The target was a DUF6894 domain-containing protein from Mesorhizobium, possibly a single domain of it, with this sequence: MSRYFFDLRDESGSLQEDPEGQEFSDLASAEENAMASAKEILAEELLHGRPLRTGLTFEIFDENRNLVLRFPFALAAEKAGAPP

The site combined helical surface with neighboring loops, and the starting design against it was a 63-residue minibinder: SDESRRRVREIYLILVNIFRSVGYPFTYDIVVKIFRQLVKQGELSRESVEEFLEELAEEEEEE

Predicted starting complex, target first:
């Protein structure tokens, strides 16, 4: 188990730091959490009348503040089946 | 325009996928609220959205 921090970067470059983090068995599990969390954020914002903000990004850090993964919210907004 | 109508359908499919994945209710009323808000914000054409919502309502009436 390792602790990962899910900082939220918006399109303006503002960063909302995750002060607590969460423990996962590996980075792949942390990425699955990022996908689920991004979808929840997008859905909640849409339900409250805010725009679809696919320009958001999770910047995932380990306990030593190394950036181990960047997860763009666009991945959570799947476009499979959309015509080009 | 055709591009505006395509964008509306693309966004609809994105919404279906997101809401299905999180398990949130995704009803016609919710679709209407979201799309009309997107029109108000200038993200989508009012004409294209209203056309799509009318088509979607007709599909719900079919068996």
């Amino acid at each position: 188990m390792s602790r990962y921090f899910f900082d939220l970067r918006d399109e303006s470059g503002s960063l909302q730091e995750d002060p607590e983090g969460q423990e996962f068995s590996d980075l792949a599990s942390a990425e699955e959490n990022a996908m689920a969390s991004a979808k929840e954020i997008l859905a909640e914002e849409l339900l409250h009348g805010r725009p679809l903000r696919t320009g958001l990004t999770f910047e995932i850090f380990d306990e030593n503040r190394n950036l181990v993964l960047r997860f763009p919210f666009a991945l959570a907004a799947e476009k499979a089946g959309a015509p080009p | 325009s055709d591009e505006s109508r395509r964008r509306v359908r693309e966004i609809y499919l994105i919404l279906v996928n997101i809401f299905r994945s999180v398990g949130y209710p995704f009803t016609y009323d919710i679709v209407v609220k979201i799309f009309r808000q997107l029109v108000k914000q200038g993200e989508l054409s009012r004409e294209s959205v209203e056309e799509f919502l009318e088509e979607l309502a007709e599909e719900e009436e079919e068996e």

On the target, a helical stretch offered nonpolar Leu42, Ala43, Leu46 and Leu47 beside charged Lys39, Glu40 and Glu44. The loops ran from Gly49 to Leu52 and from Ala77 to Ala80. The binder's first helix and the loop after it covered the helical stretch and reached target Ala77 to Lys79, while its second helix met target Leu46 and Gly49. All structures and outcomes were computed, not measured, with each effect resting on a structure prediction model's score for the interface.

The first variant carried Ile14Gln in the binder's first helix and ranked far lower than the starting design. Ile14 had rested against target Ala77 and Lys79, and with glutamine the binder could not be placed reliably. Replacing a branched hydrocarbon with a flexible amide probably cost nonpolar packing against that loop.

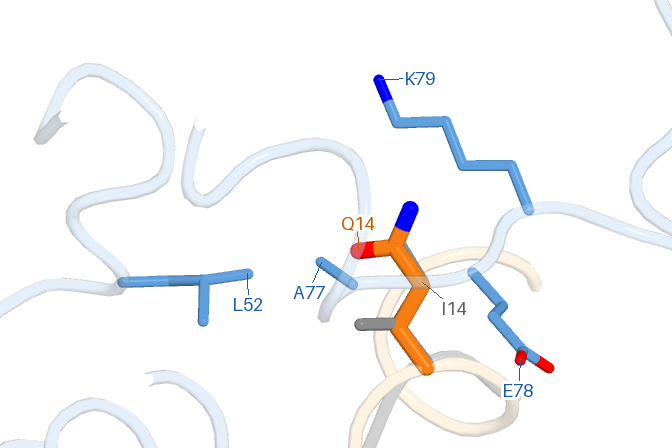
Ile14Gln is laid onto the earlier pose near target Leu52, Ala77, Glu78 and Lys79, with the old side chain gray, the new one orange and target residues blue. These views use one predicted model apiece and draw its polar contacts as dashes; the description keeps to bonds found in a majority of the models.

With Ile18Val, one turn along that helix, predicted binding was far weaker. Ile18 had fitted among target Lys39, Leu42 and Ala43, and the variant had no dependable pose. Valine keeps the branching but is one carbon smaller, which suggested that this spot needed to be well filled.

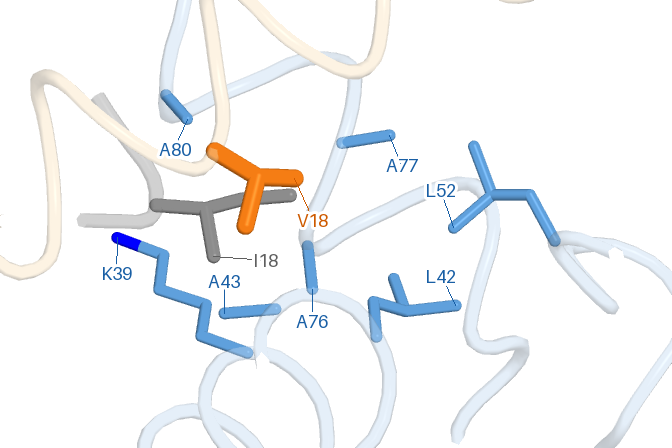
Ile18Val is shown with target Lys39, Leu42, Ala43, Leu52, Ala76, Ala77 and Ala80.

Leu15Ile, also in the first helix, ranked about level with the starting design and was not kept. Both isomers touched target Leu46, and binder Phe19 gained a contact with it too. Position 15 apparently accepted either shape of hydrocarbon.

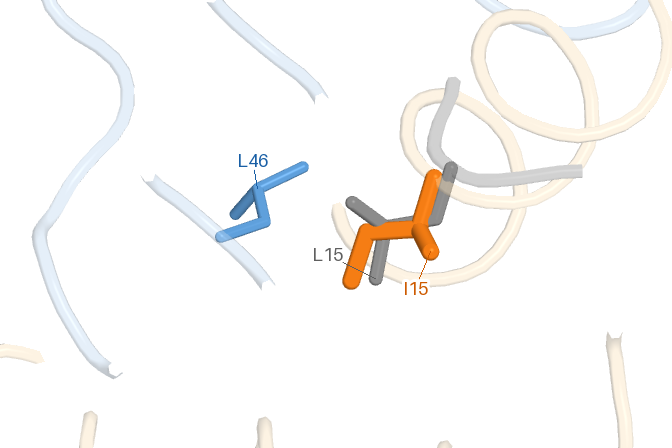
Leu15Ile is shown beside target Leu46.

The next variant paired Ile14Gln with Gln37Asn in the second helix and was far inferior by the score. Gln37 had touched target Gly49 and hydrogen-bonded to its backbone, but the new complex was too uncertain to read. Since Ile14Gln alone had caused a large drop, the pair said little about asparagine.

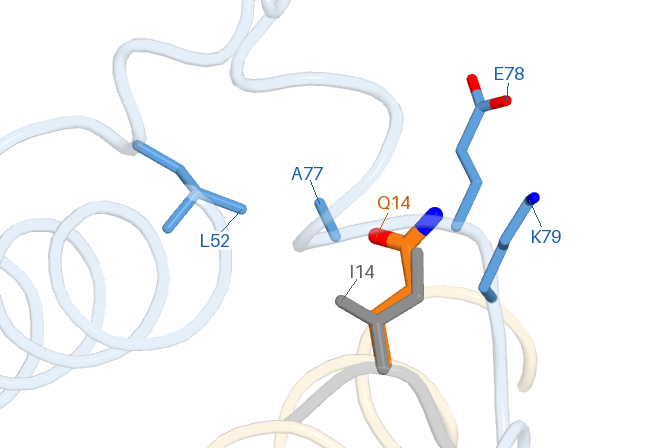
Ile14Gln is shown among target Leu52, Ala77, Glu78 and Lys79.

Glu10Phe and Leu38Phe, one in each of the first two helices, together ranked lower than the starting design. Glu10 had made no consistent contact, and Leu38 had only grazed target Pro51. No trustworthy arrangement emerged with the two rings, so the loss could not be assigned to either.

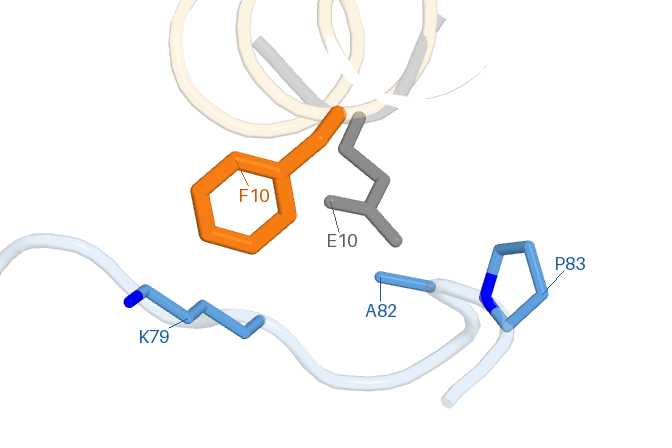
Glu10Phe is laid onto the earlier pose near target Lys79, Ala82 and Pro83.

Mutating two neighbors in the second helix, Gln37Leu and Leu38Ile, made predicted binding much weaker. The binder's placement became uncertain. A leucine side chain cannot reproduce the hydrogen bond from Gln37 to target Gly49, and isoleucine suits a helix somewhat less than leucine does, but neither mutation was tested alone.

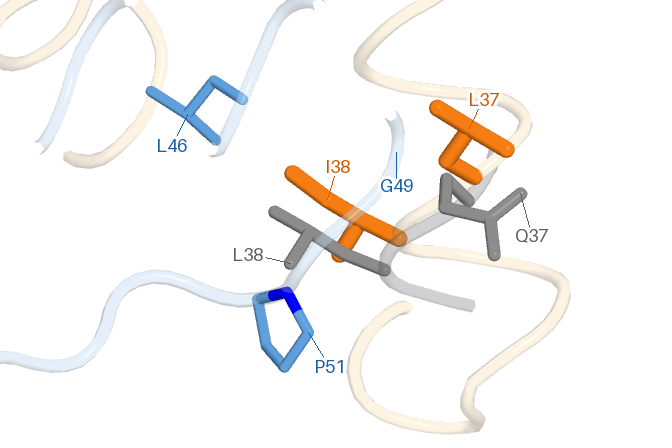
Gln37Leu and Leu38Ile are shown with target Leu46, Gly49 and Pro51.

Ser21Phe, late in the first helix, was far inferior to the starting design by the score. The small serine had lain against target Lys39 and hydrogen-bonded to it. Phenylalanine has no hydroxyl and may have crowded the lysine, although there was no reliable pose to confirm this.

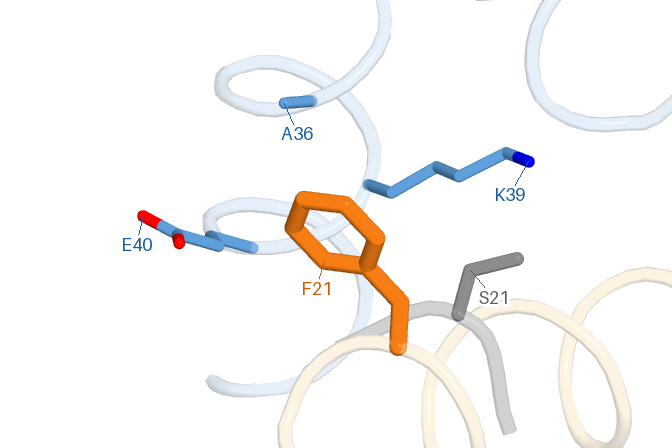
Ser21Phe is shown near target Ala36, Lys39 and Glu40.

Gln37Asn on its own ranked far higher than the starting design and became the best design so far. Asparagine, the same amide on a shorter stem, still touched target Gly49 but gave up the hydrogen bond to its backbone. In the first helix, binder Asn17 gained a contact with target Lys79. The shorter side chain may have let the binder settle differently, though these contacts hardly explained so large a gain.

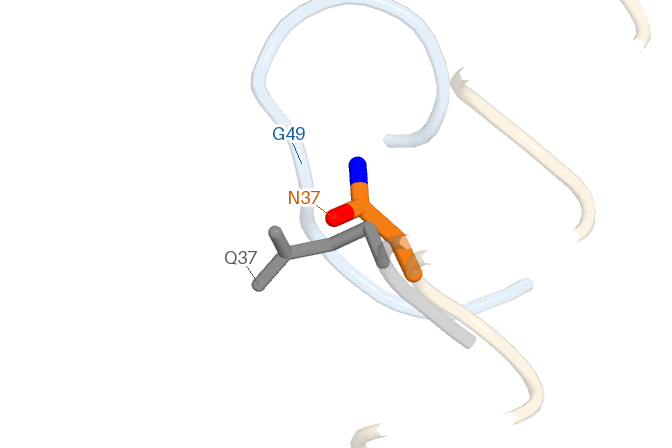
Gln37Asn is shown beside target Gly49.

With Asn37 carried forward, Ile14Gln plus Ser21Gly left predicted binding about the same, and the pair was not kept. Gln14 retained the contacts with target Ala77 and Lys79, reached Leu52 and hydrogen-bonded to the Ala77 backbone. Gly21 scarcely met target Lys39, but binder Asn17 now hydrogen-bonded to that lysine and to the backbone of target Ala76, while leaving Lys79. These new bonds may have offset what isoleucine and serine had supplied.

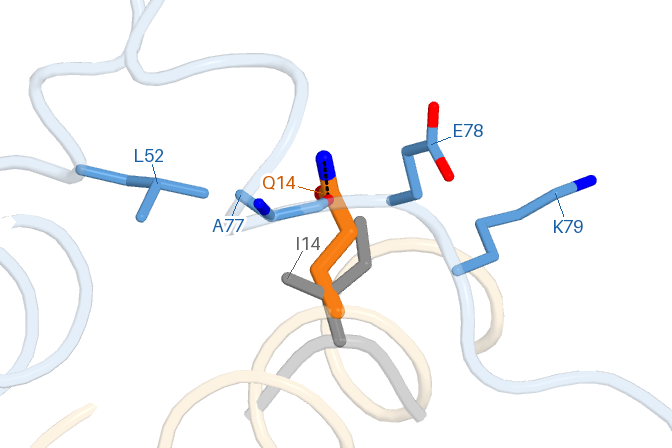
Ile14Gln is shown facing target Leu52, Ala77, Glu78 and Lys79.

Phe19Tyr, in the first helix, ranked far lower than the best design so far. Phe19 had covered target Ala43 and Leu47, and the tyrosine variant found no convincing placement. The only addition was a hydroxyl, which is costly to bury without a partner and probably did not suit this nonpolar patch.

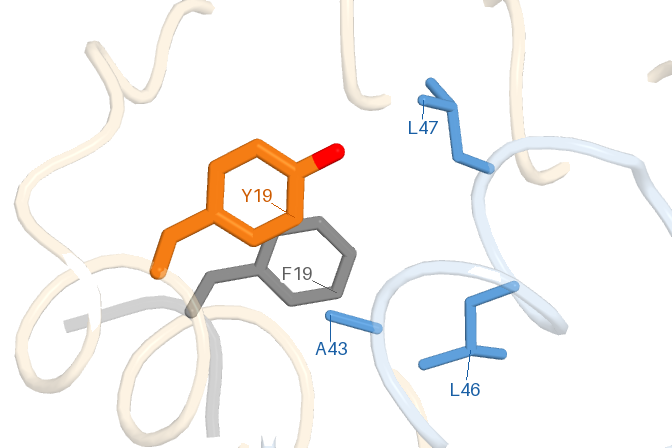
Phe19Tyr is shown with target Ala43, Leu46 and Leu47.

A variant combining Leu13Asp in the first helix with Tyr24Leu in the following loop was far inferior by the score. In the best design so far, Leu13 lay against target Lys79 and shared a backbone hydrogen bond with Ala80. Asp13 formed a salt bridge to the lysine but lacked that backbone bond, and binder Val16 and Asn17 lost contacts with the same loop.

Tyr24 had spanned target Ala43, Glu44 and Leu47 and hydrogen-bonded to Glu44, whereas leucine merely brushed Ala43 and Leu47. Either mutation could have been responsible, and the new salt bridge did not make up the difference.

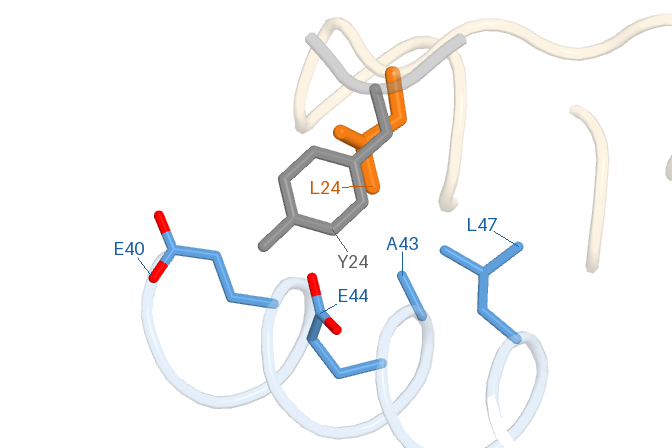
Tyr24Leu is shown near target Glu40, Ala43, Glu44 and Leu47.

Ser4Ala, early in the first helix, left the ranking essentially unchanged and was not carried forward. Neither residue made a lasting contact with the target, so alanine's greater preference for helices apparently mattered little here.

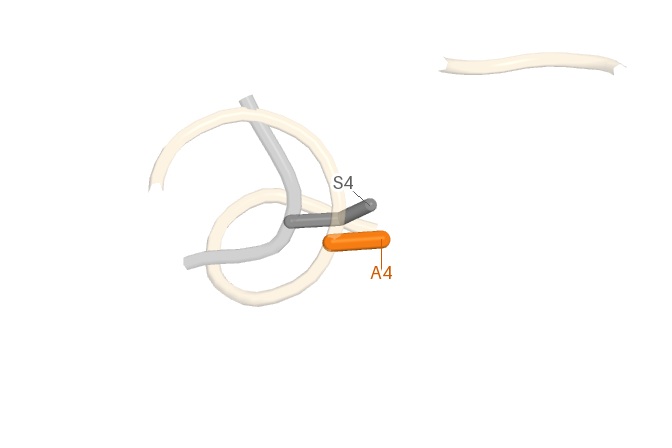
Ser4Ala is shown with no target residue close enough to draw.

Predicted binding was far weaker after the charge reversal Glu10Lys. In the best design so far, Glu10 leaned on target Lys79, and with lysine the binder had no well-defined position. Repulsion between the two positive side chains was a plausible cause.

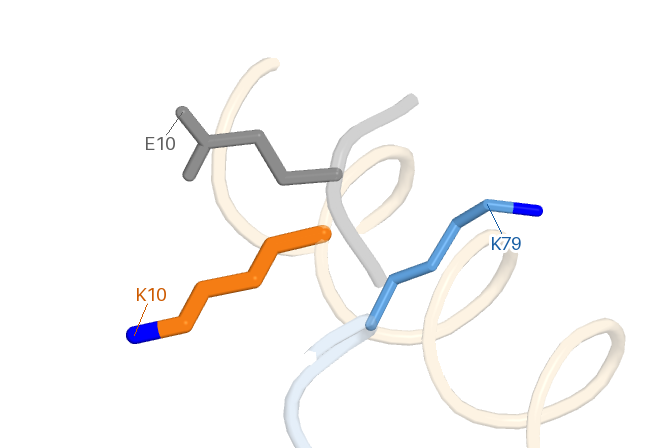
Glu10Lys is shown beside target Lys79.

Ser21Ile ranked far lower than the best design so far. It removed the hydroxyl that bonded to target Lys39 and left the pose in doubt. Phenylalanine had behaved similarly, while glycine had been tolerated alongside Ile14Gln, so nonpolar bulk seemed a likelier problem than the missing bond alone.

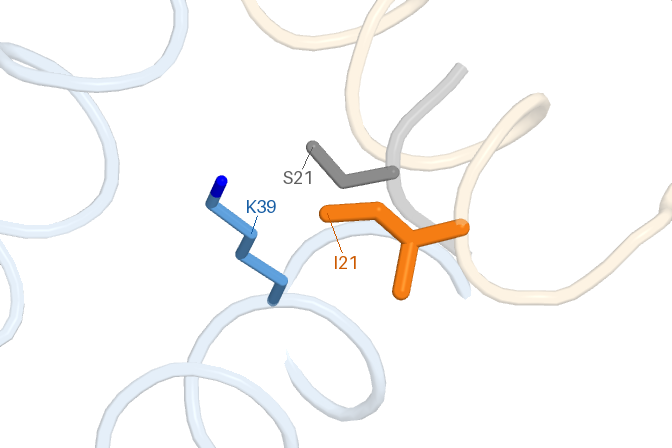
Ser21Ile is shown beside target Lys39.

By the score, Leu13Asn was far inferior. Asparagine kept neither leucine's packing against target Lys79 nor the backbone bond to Ala80. The losses spread along the binder's helix: Ile14 left target Lys79, Val16 left Ala80, and Asn17 lost its hydrogen bond to the Glu78 backbone. Together with the aspartate variant, this suggested that leucine held the target loop in a way that short polar side chains could not.

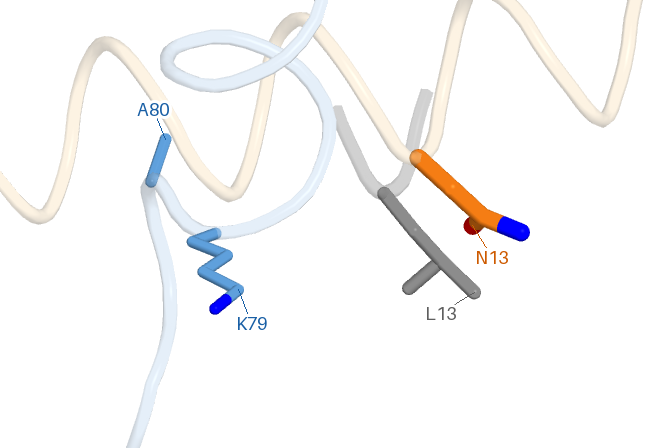
Leu13Asn is shown with target Lys79 and Ala80.

Arg20Glu in the first helix together with Leu38Phe in the second was superior by the score, and both joined Asn37 in the best design so far. Position 20 had no steady target contact before or after. Leu38 had only skimmed target Pro51 and Leu52, whereas the larger Phe38 settled against Leu46, and binder Asn17 lost its contact with target Lys79.

Better coverage of a nonpolar side chain was a reasonable explanation, but the charge change could also have contributed. Leu38Phe had ranked lower when paired with Glu10Phe and was never tested alone.

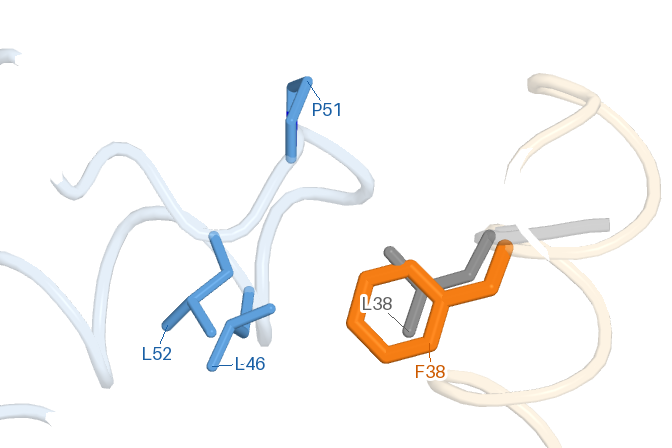
Leu38Phe is shown with target Leu46, Pro51 and Leu52.

Val22Ile, at the end of the first helix, ranked about the same as this new design and was not kept. Isoleucine touched target Lys39 and Glu40 as valine had, while binder Tyr24 lost its contacts with target Ala43 and Glu44, including the hydrogen bond. That bond therefore seemed dispensable, at least in this setting.

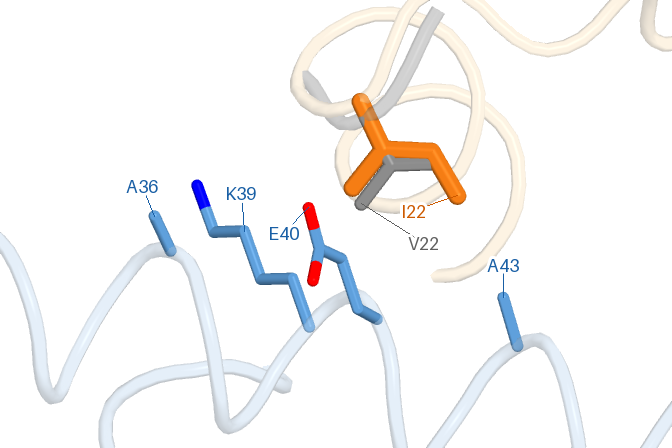
Val22Ile is shown near target Ala36, Lys39, Glu40 and Ala43.

Ile14Gln combined with Glu63Gln, at the binder's C-terminus, gave far weaker predicted binding. Position 63 had no regular target contact in either form. Gln14 touched target Leu52 in place of Ala77 and Lys79, binder Asn17 left target Ala80, and binder Ile18 traded target Lys39 and Leu42 for Leu46. Binder Phe19 and Ile34 gained target Leu46 and Leu47, respectively. The binder appeared to have slid along the site, most likely because of the mutation at position 14.

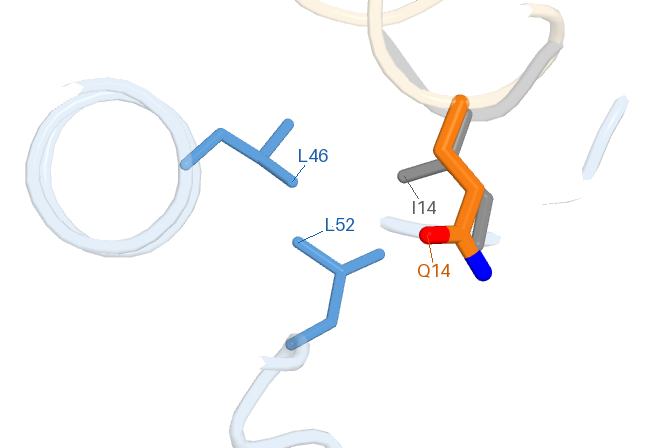
Ile14Gln is shown with the old binder laid onto the new pose, near target Leu46 and Leu52.

The best design overall carried Arg20Glu, Gln37Asn and Leu38Phe, ranked far higher than the start and had a confidently predicted interface: SDESRRRVREIYLILVNIFESVGYPFTYDIVVKIFRNFVKQGELSRESVEEFLEELAEEEEEE

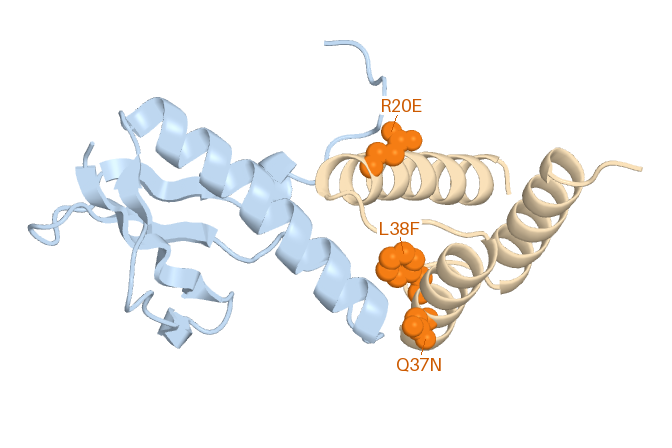
The whole final complex is shown with the target pale blue, the binder pale orange and the side chains that differ from the start as orange spheres.

The predictions favored a binder with a closely fitted nonpolar face on its first helix. Binder Ile18 and Phe19 covered the target's helical patch around Leu42, Ala43 and Leu47, while binder Leu13 and Ile14 held the target loop from Ala77 to Ala80, supported by binder Val16 and Asn17. Near the target's charges, the preferred binder residues were a small Ser21 beside Lys39, an acidic Glu10 beside Lys79 and, less certainly, an aromatic Tyr24 beside Glu44. Binder positions 15 and 22 accepted isoleucine without benefit.

On the second helix, the predictions favored the short amide of Asn37, the only gain traced to a single mutation, even though it was not among the final design's steady contacts. Binder Phe38, favored together with Glu20, joined Ile34 over target Leu46, and binder Gln41 hydrogen-bonded to the backbone of target Gly49. The changes to avoid in the binder were a smaller side chain at 18, a ring hydroxyl at 19, nonpolar bulk at 21, a positive charge at 10 and short polar residues at 13. Glutamine at 14 was also disfavored, having been tolerated only in the variant that carried both Gly21 and Asn37.